# Reshaping a minibinder against a Deinococcus DsbD-domain protein

The target is the thiol:disulfide interchange protein DsbD N-terminal domain-containing protein from Deinococcus.

Target sequence: MRHLARPLSLCLLLAVGAAQAVGTAQAAAPAGQTATLSVIFGLRDLLVNRDAPNTVRLTTPWGQVSGAVNGPPHLDAKYREYYGRVRPLSLQVRVPPGTRPGLYPASLSARLFTCNQHRGLCIQREAKVPVSLQVVAVGETGQDRPLRLTDASLAPPGRWR

Starting binder: MKIIKLSELPYYEKKYGVKFKEFEKNDFRIIYLAESKDYHYNAEYDLKLKVVYLFRLPKEENQ

Backbone model:
């Protein structure tokens, strides 16, 4: 009777399937034009404090851009210090004239002052997420892929040593 | 949320009637927790900036 090495191959397939990669968030534009990255917040248990210095910043080879964290207040009046939801952001990056077509690395950094509403733990939480900037030839259409930040995207500081 | 000095934390302990206890510490911050009947309180001391971020969260009903 042969070894059951084939079941290990099936387990590898399941691991690949479970780790199905969502494509890297991407913003596309021709040289000399503006690429726009959409950032969408899908927070479930985390509340973002409205009175705190929350930051979202995209660092690119050509500079940094920041987005304002905003949204409607929480519908329950006792939680009015917190957003009910965080409004999506559009981060605009000018691609320098003369930039060669290709993919350029960028990084989105978020620092949010958050509470887990069920656990009562309030701390700064951070995300640092790779973003792709696609420079396309004039007249070509690139692919925009929004960045979704969820509870799982946000970690307490110092865990990313 | 309030941004305070660590030296101000005893004032807020008196004001809220709570005692902050260390919950977690690393190279970047110390997190203190406290609670009263109606609120969770968190004091996050940023060791680089030397400021405390003082959070207050109402407890859920039926607690």
């Amino acid at each position: 009777m042969r070894h059951l090495a084939r079941p290990l191959s099936l387990c590898l397939l399941l691991a690949v399937g479970a780790a199905q990669a969502v494509g890297t968030a991407q913003a596309a534009a021709p040289a000399g034009q503006t690429a726009t990255l959409s950032v969408i917040f899908g927070l479930r248990d985390l509340l973002v404090n409205r009175d705190a210095p929350n930051t979202v910043r995209l660092t690119t080879p050509w500079g940094q851009v920041s987005g304002a964290v905003n949204g409607p207040p929480h519908l329950d009046a006792k939680y009015r210090e917190y957003y009910g939801r965080v409004r999506p952001l559009s981060l605009q990056v000018r691609v320098p004239p003369g930039t060669r077509p290709g993919l350029y690395p960028a990084s989105l950094s978020a620092r949010l002052f958050t509470c887990n509403q069920h656990r009562g733990l309030c701390i700064q939480r951070e995300a640092k997420v790779p973003v792709s900037l696609q420079v396309v030839a004039v007249g070509e259409t690139g692919q925009d892929r929004p960045l979704r930040l969820t509870d799982a995207s946000l970690a307490p500081p110092g865990r990313w040593r | 949320m309030k941004i305070i000095k660590l030296s101000e934390l005893p004032y807020y302990e008196k004001k809220y009637g709570v005692k902050f206890k260390e919950f977690e510490k690393n190279d970047f911050r110390i997190i203190y927790l406290a609670e009263s009947k109606d609120y969770h309180y968190n004091a996050e001391y940023d060791l680089k900036l030397k400021v405390v971020y003082l959070f207050r969260l109402p407890k859920e009903e039926n607690q």

Every structure here is computed, and each mutation's effect is inferred from the predicted interface rather than measured.

## The target's 120–124 strand and the surrounding rim

The first trial is Asn42Leu + Glu44Ile. Binder Asn42 hydrogen-bonds to the backbone of target Gly120 and Cys122, while binder Glu44 bonds to the backbone and side chain of target Gln124. What follows is a large impairment of predicted binding, so the starting design remains the parent sequence. The variant cannot be docked with confidence, plausibly because hydrocarbon side chains cannot satisfy the strand's polar backbone.

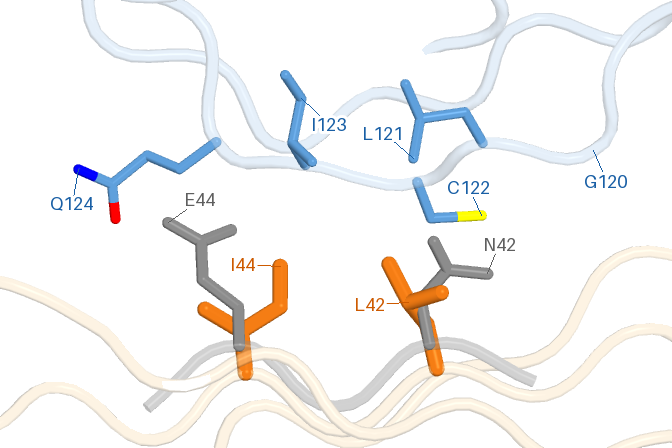
Asn42Leu + Glu44Ile, with old side chains in gray, new ones in orange and target Gly120 through Gln124 in blue. These views use one predicted model apiece and draw its polar contacts as dashes; a bond that most other predictions lack is treated as absent in the text.

Lys48Glu reverses the charge of a binder loop residue that has no persistent target contact. Modelled binding is on par with the parent sequence, which is retained. The glutamate finds no partner either, so charge here probably matters little.

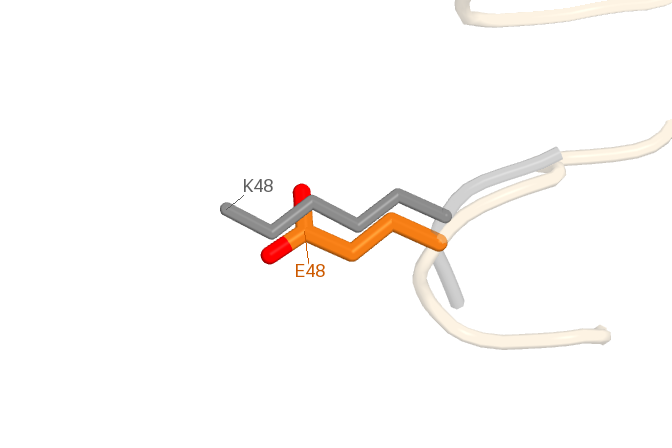
Lys48Glu, with no target residue near enough to draw.

Arg29Gln + Asn42Met + Glu60Ser alters the strand-bonding asparagine, an arginine resting on target Pro157 near Arg111, and a glutamate bonded to target His118. With these mutations the predicted complex weakens sharply. Met42 touches target Cys122 without hydrogen bonding, and the other new residues only graze the surface. Lost polar contacts are a likely cause, though no single mutation can be blamed.

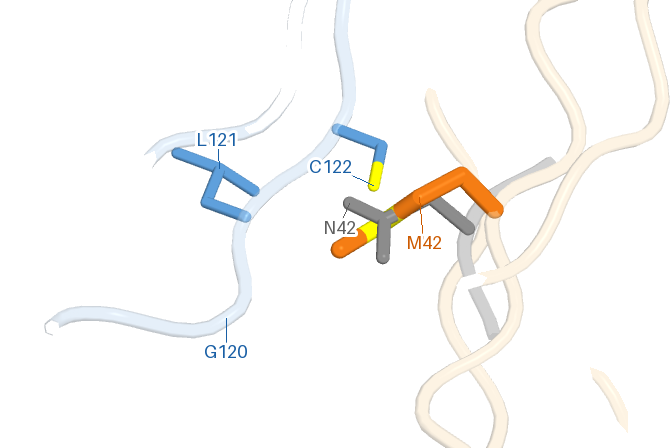
Asn42Met beside target Gly120, Leu121 and Cys122.

## The binder's ends and the target's loops

In Met1Asp + Glu44Pro, the glutamate bonded to target Gln124 changes along with the binder's first residue, which lies against target Ala52 and Phe113 and bonds through its backbone to Glu81. The calculation suggests much poorer binding. Asp1 bonds to target Asn49 but sits near the like charge of Glu81, and Pro44 only leans on target Ile123. Repulsion, lost contacts and a proline within a strand could all contribute.

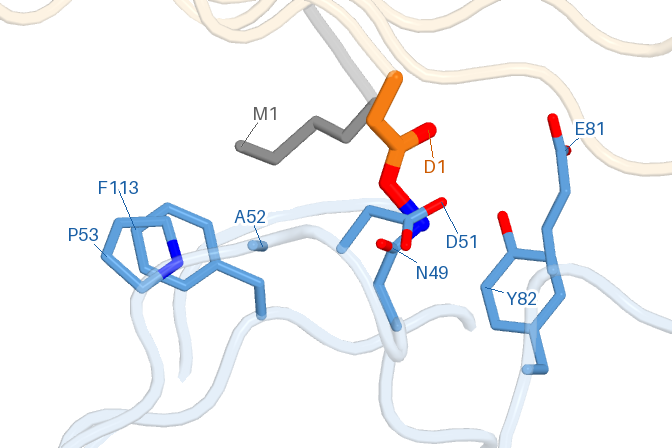
Met1Asp among target Asn49, Ala52, Glu81 and Phe113.

Phe23Pro + Pro58Ala replaces a phenylalanine that just brushes target Leu121 and a proline seated against target Lys78 and Tyr79. The predicted hold is neither firmer nor looser, and the parent sequence stays. Ala58 keeps that packing and the backbone hydrogen bond to target Tyr79, suggesting the proline ring is dispensable.

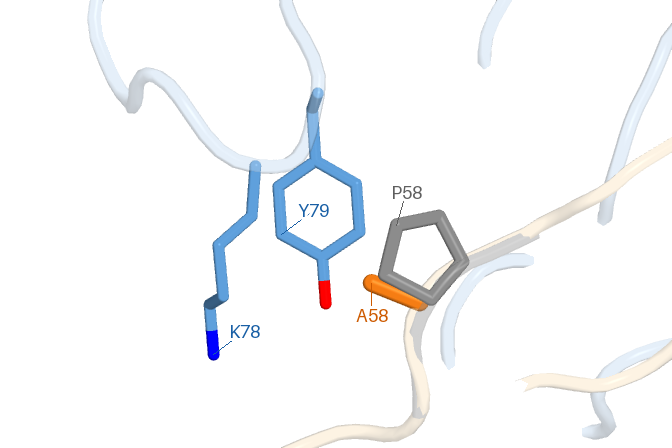
Pro58Ala next to target Lys78 and Tyr79.

Met1Gln changes only the methionine lying against target Ala52 and Phe113. Computed binding is severely impaired. Gln1 contacts target Asp51 and Ala52 but leaves Phe113, and binder Ile3 comes off target Pro53. Since glutamine is similar in length, methionine's nonpolar character seems important.

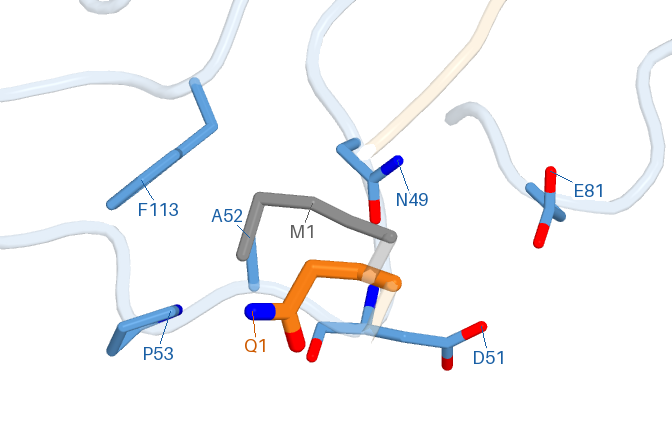
Met1Gln near target Asp51, Ala52, Pro53 and Phe113.

Met1Trp + Arg29Lys replaces the same methionine and the arginine on target Pro157. This variant's predicted binding is far weaker than that of the parent sequence. Trp1 spreads over target Asn49, Asp51, Ala52 and Pro53 yet misses Phe113, while Lys29 shifts to target Trp160. The extra loop contacts may be no substitute for methionine's fit, although the lysine could share the cost.

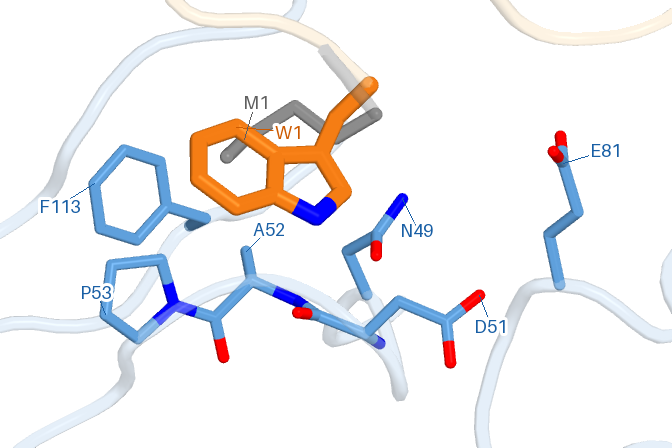
Met1Trp with target Asn49, Asp51, Ala52, Pro53 and Phe113.

## The binder's sheet and its edges

Glu44Leu changes only the residue that rests on target Ile123 and hydrogen-bonds to Gln124. Owing to this mutation, the modelled complex weakens. Leucine touches target Phe113 and Gln124 but makes no hydrogen bond, and binder Phe55 loses target Ile123. This position appears to need a polar tip that can engage the target strand.

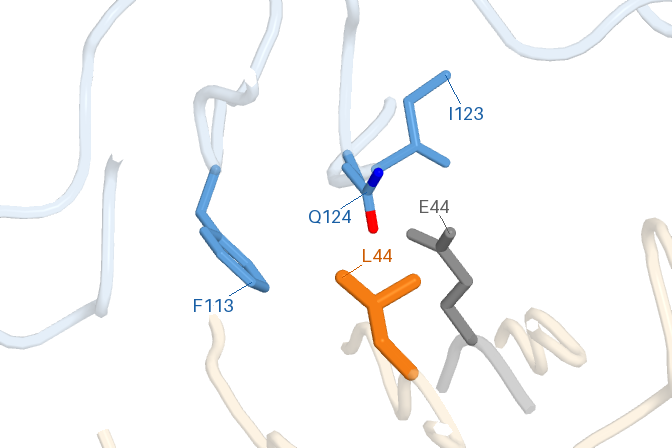
Glu44Leu facing target Phe113, Ile123 and Gln124.

His40Asp + Asp46Glu + Lys59Ala involves a histidine against target Gly120, an aspartate skimming target Gln124 and a lysine whose backbone bonds to target Lys78. The prediction points to much poorer binding. Glu46 gains a salt bridge to target Arg111 and a hydrogen bond to Gln124, and Asp40 still meets target Gly120. However, Ala59 disengages and binder Leu57 leaves target Cys122. The new charge pair apparently cannot offset the other changes.

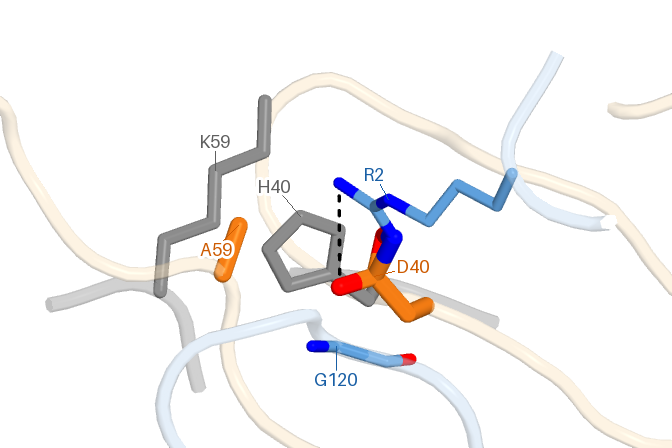
His40Asp + Lys59Ala, with target Arg2 and Gly120.

Arg29Ile removes the positive charge that sits on target Pro157, close to Arg111. Judged against the parent sequence, the expected hold is about the same, and the mutation is not kept. Ile29 contacts target Gln124 and Pro157. Relieving the like-charge pairing seems insufficient by itself.

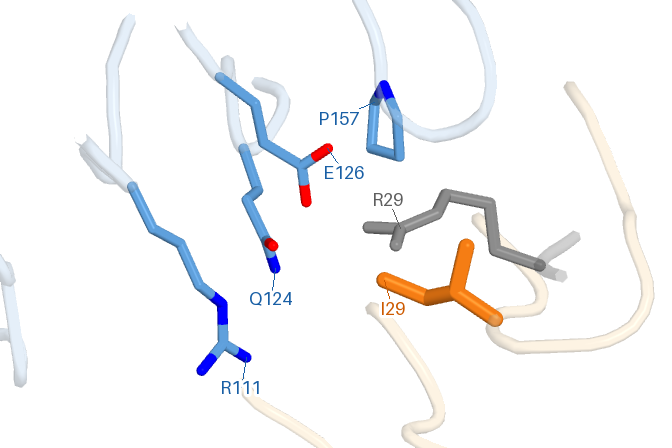
Arg29Ile among target Arg111, Gln124, Glu126 and Pro157.

Next comes Met1Leu + His40Ile + Pro58Leu, at residues facing target Ala52 and Phe113, Gly120, and Lys78 and Tyr79, respectively. A large loss of predicted binding follows. Leu1 preserves methionine's packing partners and Ile40 covers more of the target strand, but Leu58 loses target Tyr79 and binder Lys59 loses its backbone bond to target Lys78. A displaced binder tail is one possible explanation, though the mutations are not separated.

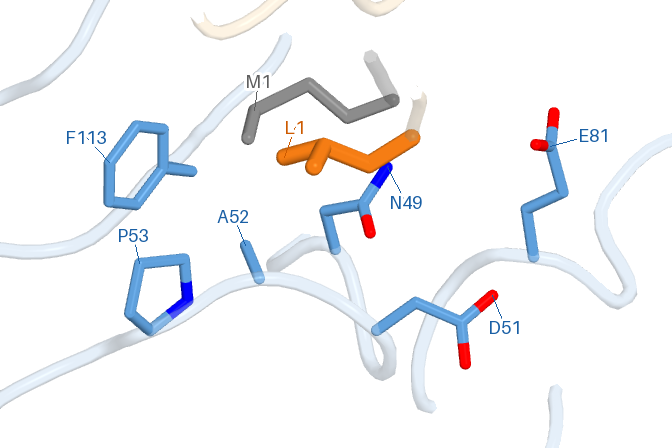
Met1Leu near target Ala52, Pro53, Glu81 and Phe113.

Asn42Met + Glu44Leu + Leu57Phe changes the strand-bonding pair and a leucine nestled among target Tyr79, Tyr82, Cys115, Gly120 and Cys122. Computed binding is far weaker than for the parent sequence. Phe57 reaches target Leu47 and Gln117, but the hydrogen bonds from binder positions 42 and 44 vanish. Their loss probably contributes, and it leaves the phenylalanine's own effect unknown.

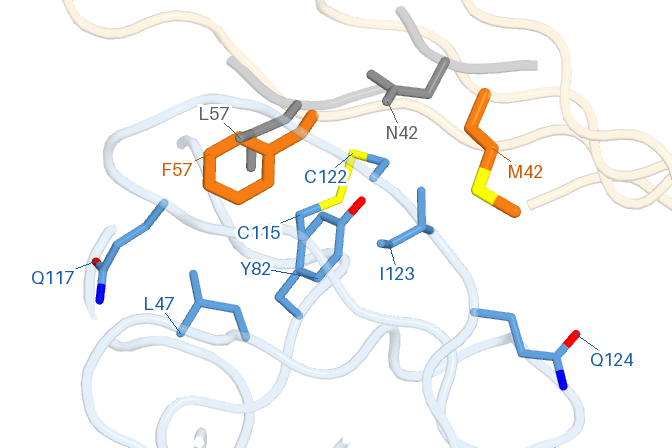
Leu57Phe + Asn42Met with target Leu47, Tyr82, Cys115, Gln117, Cys122 and Ile123.

## The target's 117–118 turn, adjoining strand and C-terminal loop

Phe28Tyr + Glu60Met alters binder loop residues: the phenylalanine grazes target Gly158, and the glutamate hydrogen-bonds to target His118. With this pair the predicted complex strengthens, and the variant becomes the parent sequence. Tyr28 settles against target Gly158 and Trp160, while Met60 lies along target Gln117 and His118. Broader packing may outweigh the lost hydrogen bond, but either mutation could be responsible.

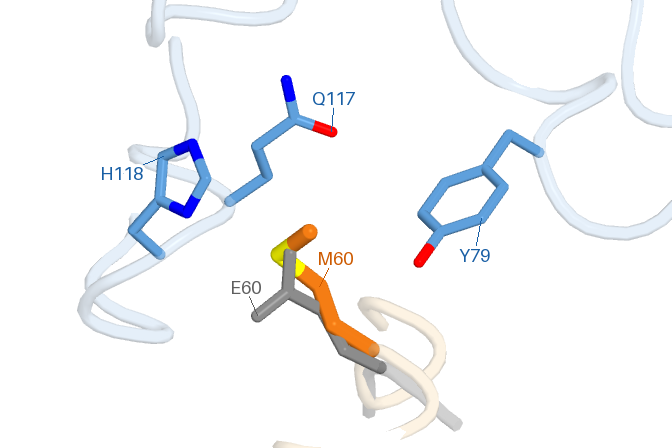
Glu60Met beside target Tyr79, Gln117 and His118.

Asn42Val + Tyr53Ala replaces the asparagine bonded to the target backbone and a tyrosine covering target Phe113 and Gln124. Modelling suggests much poorer binding, so neither is kept. No reliable bound arrangement emerges, and the loss of hydrogen bonding and aromatic packing is only a presumed cause.

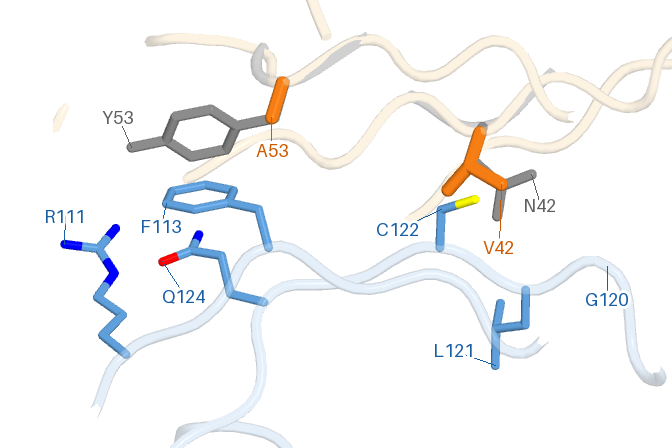
Asn42Val + Tyr53Ala laid onto the earlier design's pose, near target Phe113, Gly120, Cys122 and Gln124.

His40Ala trims the side chain resting on target Gly120. The predicted hold is looser than that of the parent sequence, and histidine stays. Alanine still touches that glycine, but binder Asn42 loses its hydrogen bond to it and binder Leu57 pulls away from it. Histidine may help position its neighbours.

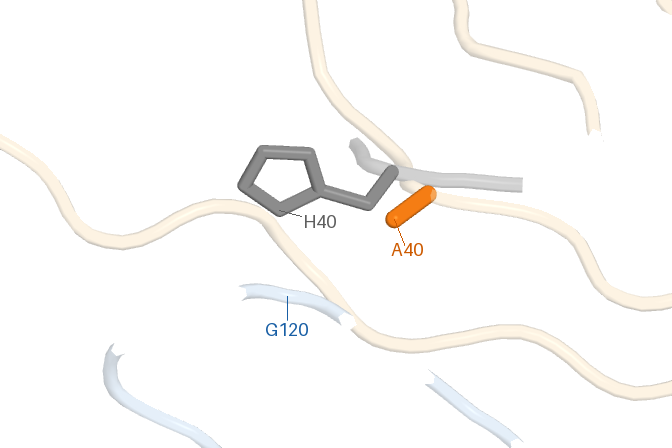
His40Ala opposite target Gly120.

The binder is next changed by Arg29Tyr. In the current parent sequence, this arginine only skims target Ile123, Gln124, Pro156 and Pro157. Predicted binding is enhanced, and the mutation is carried forward. Tyr29 rests against target Ile123, Pro156 and Pro157, and binder Asp46 gains a hydrogen bond to target Gln124. Aromatic rings stack well on prolines, which may explain a gain that isoleucine, tried in an earlier background, does not give.

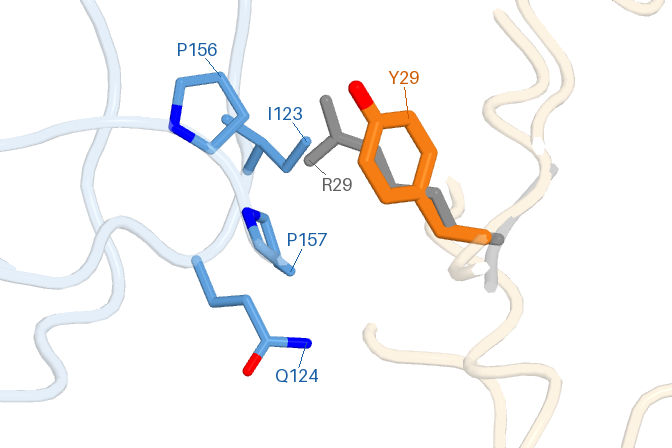
Arg29Tyr with target Ile123, Gln124, Pro156 and Pro157.

In Ile31Leu + Glu44Gln + Arg56Lys, the isoleucine contacts target Leu121 and Ile123, the glutamate bonds to target Gln124, and the arginine makes a salt bridge to target Glu81 and a backbone bond to Tyr82. The variant's computed binding is stronger than that of the parent sequence, and all three mutations are kept. Gln44 preserves the bond to the target Gln124 backbone, and Lys56 keeps its backbone bond but loses the salt bridge. Leu31 makes only glancing contact, while binder Glu24 gains a salt bridge to target Arg159. These mixed changes do not clearly explain the gain.

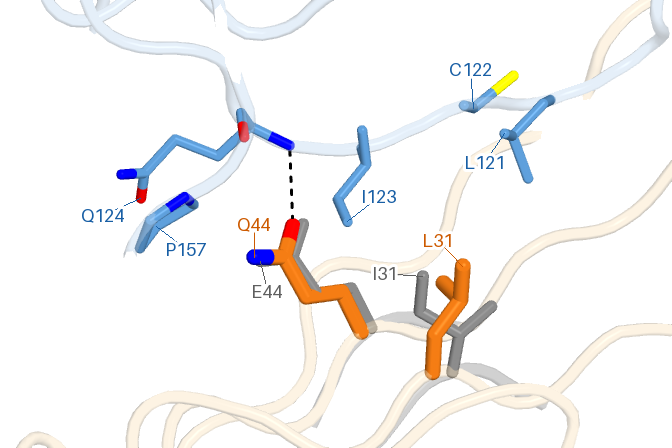
Glu44Gln + Ile31Leu near target Leu121 through Gln124 and Pro157.

## The whole interface

The best design carries Phe28Tyr + Arg29Tyr + Ile31Leu + Glu44Gln + Arg56Lys + Glu60Met. It is predicted to bind far better than the start, with a confidently modelled interface.

Final binder: MKIIKLSELPYYEKKYGVKFKEFEKNDYYILYLAESKDYHYNAQYDLKLKVVYLFKLPKMENQ

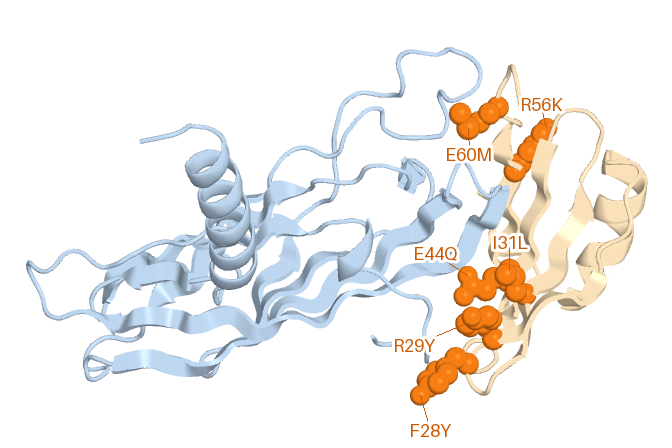
The final complex, with the target in pale blue, the binder in pale orange and the mutated side chains as orange spheres.

The predictions favor polar side chains that hydrogen-bond to the backbone of the target's 120–124 strand: asparagine at binder position 42 and glutamine or glutamate at 44, with His40 alongside. Every variant with a nonpolar residue at 42 or 44 fares worse, although Asn42 is never changed alone.

Around these bonds, they favor nonpolar packing. Binder Met1, Tyr53 and Phe55 cover target Phe113, binder Leu57 sits among target Tyr79, Tyr82, Cys115 and Cys122, and the backbone of binder residues 56–59 bonds to the target's 78–82 loop. The clearest single gain is tyrosine at binder position 29, against target Pro156 and Pro157, while binder Tyr28 and Met60 are supported only as a pair.

The predictions argue against replacing Met1, shrinking His40 to alanine, or trading hydrogen bonds to the target strand for hydrophobic bulk.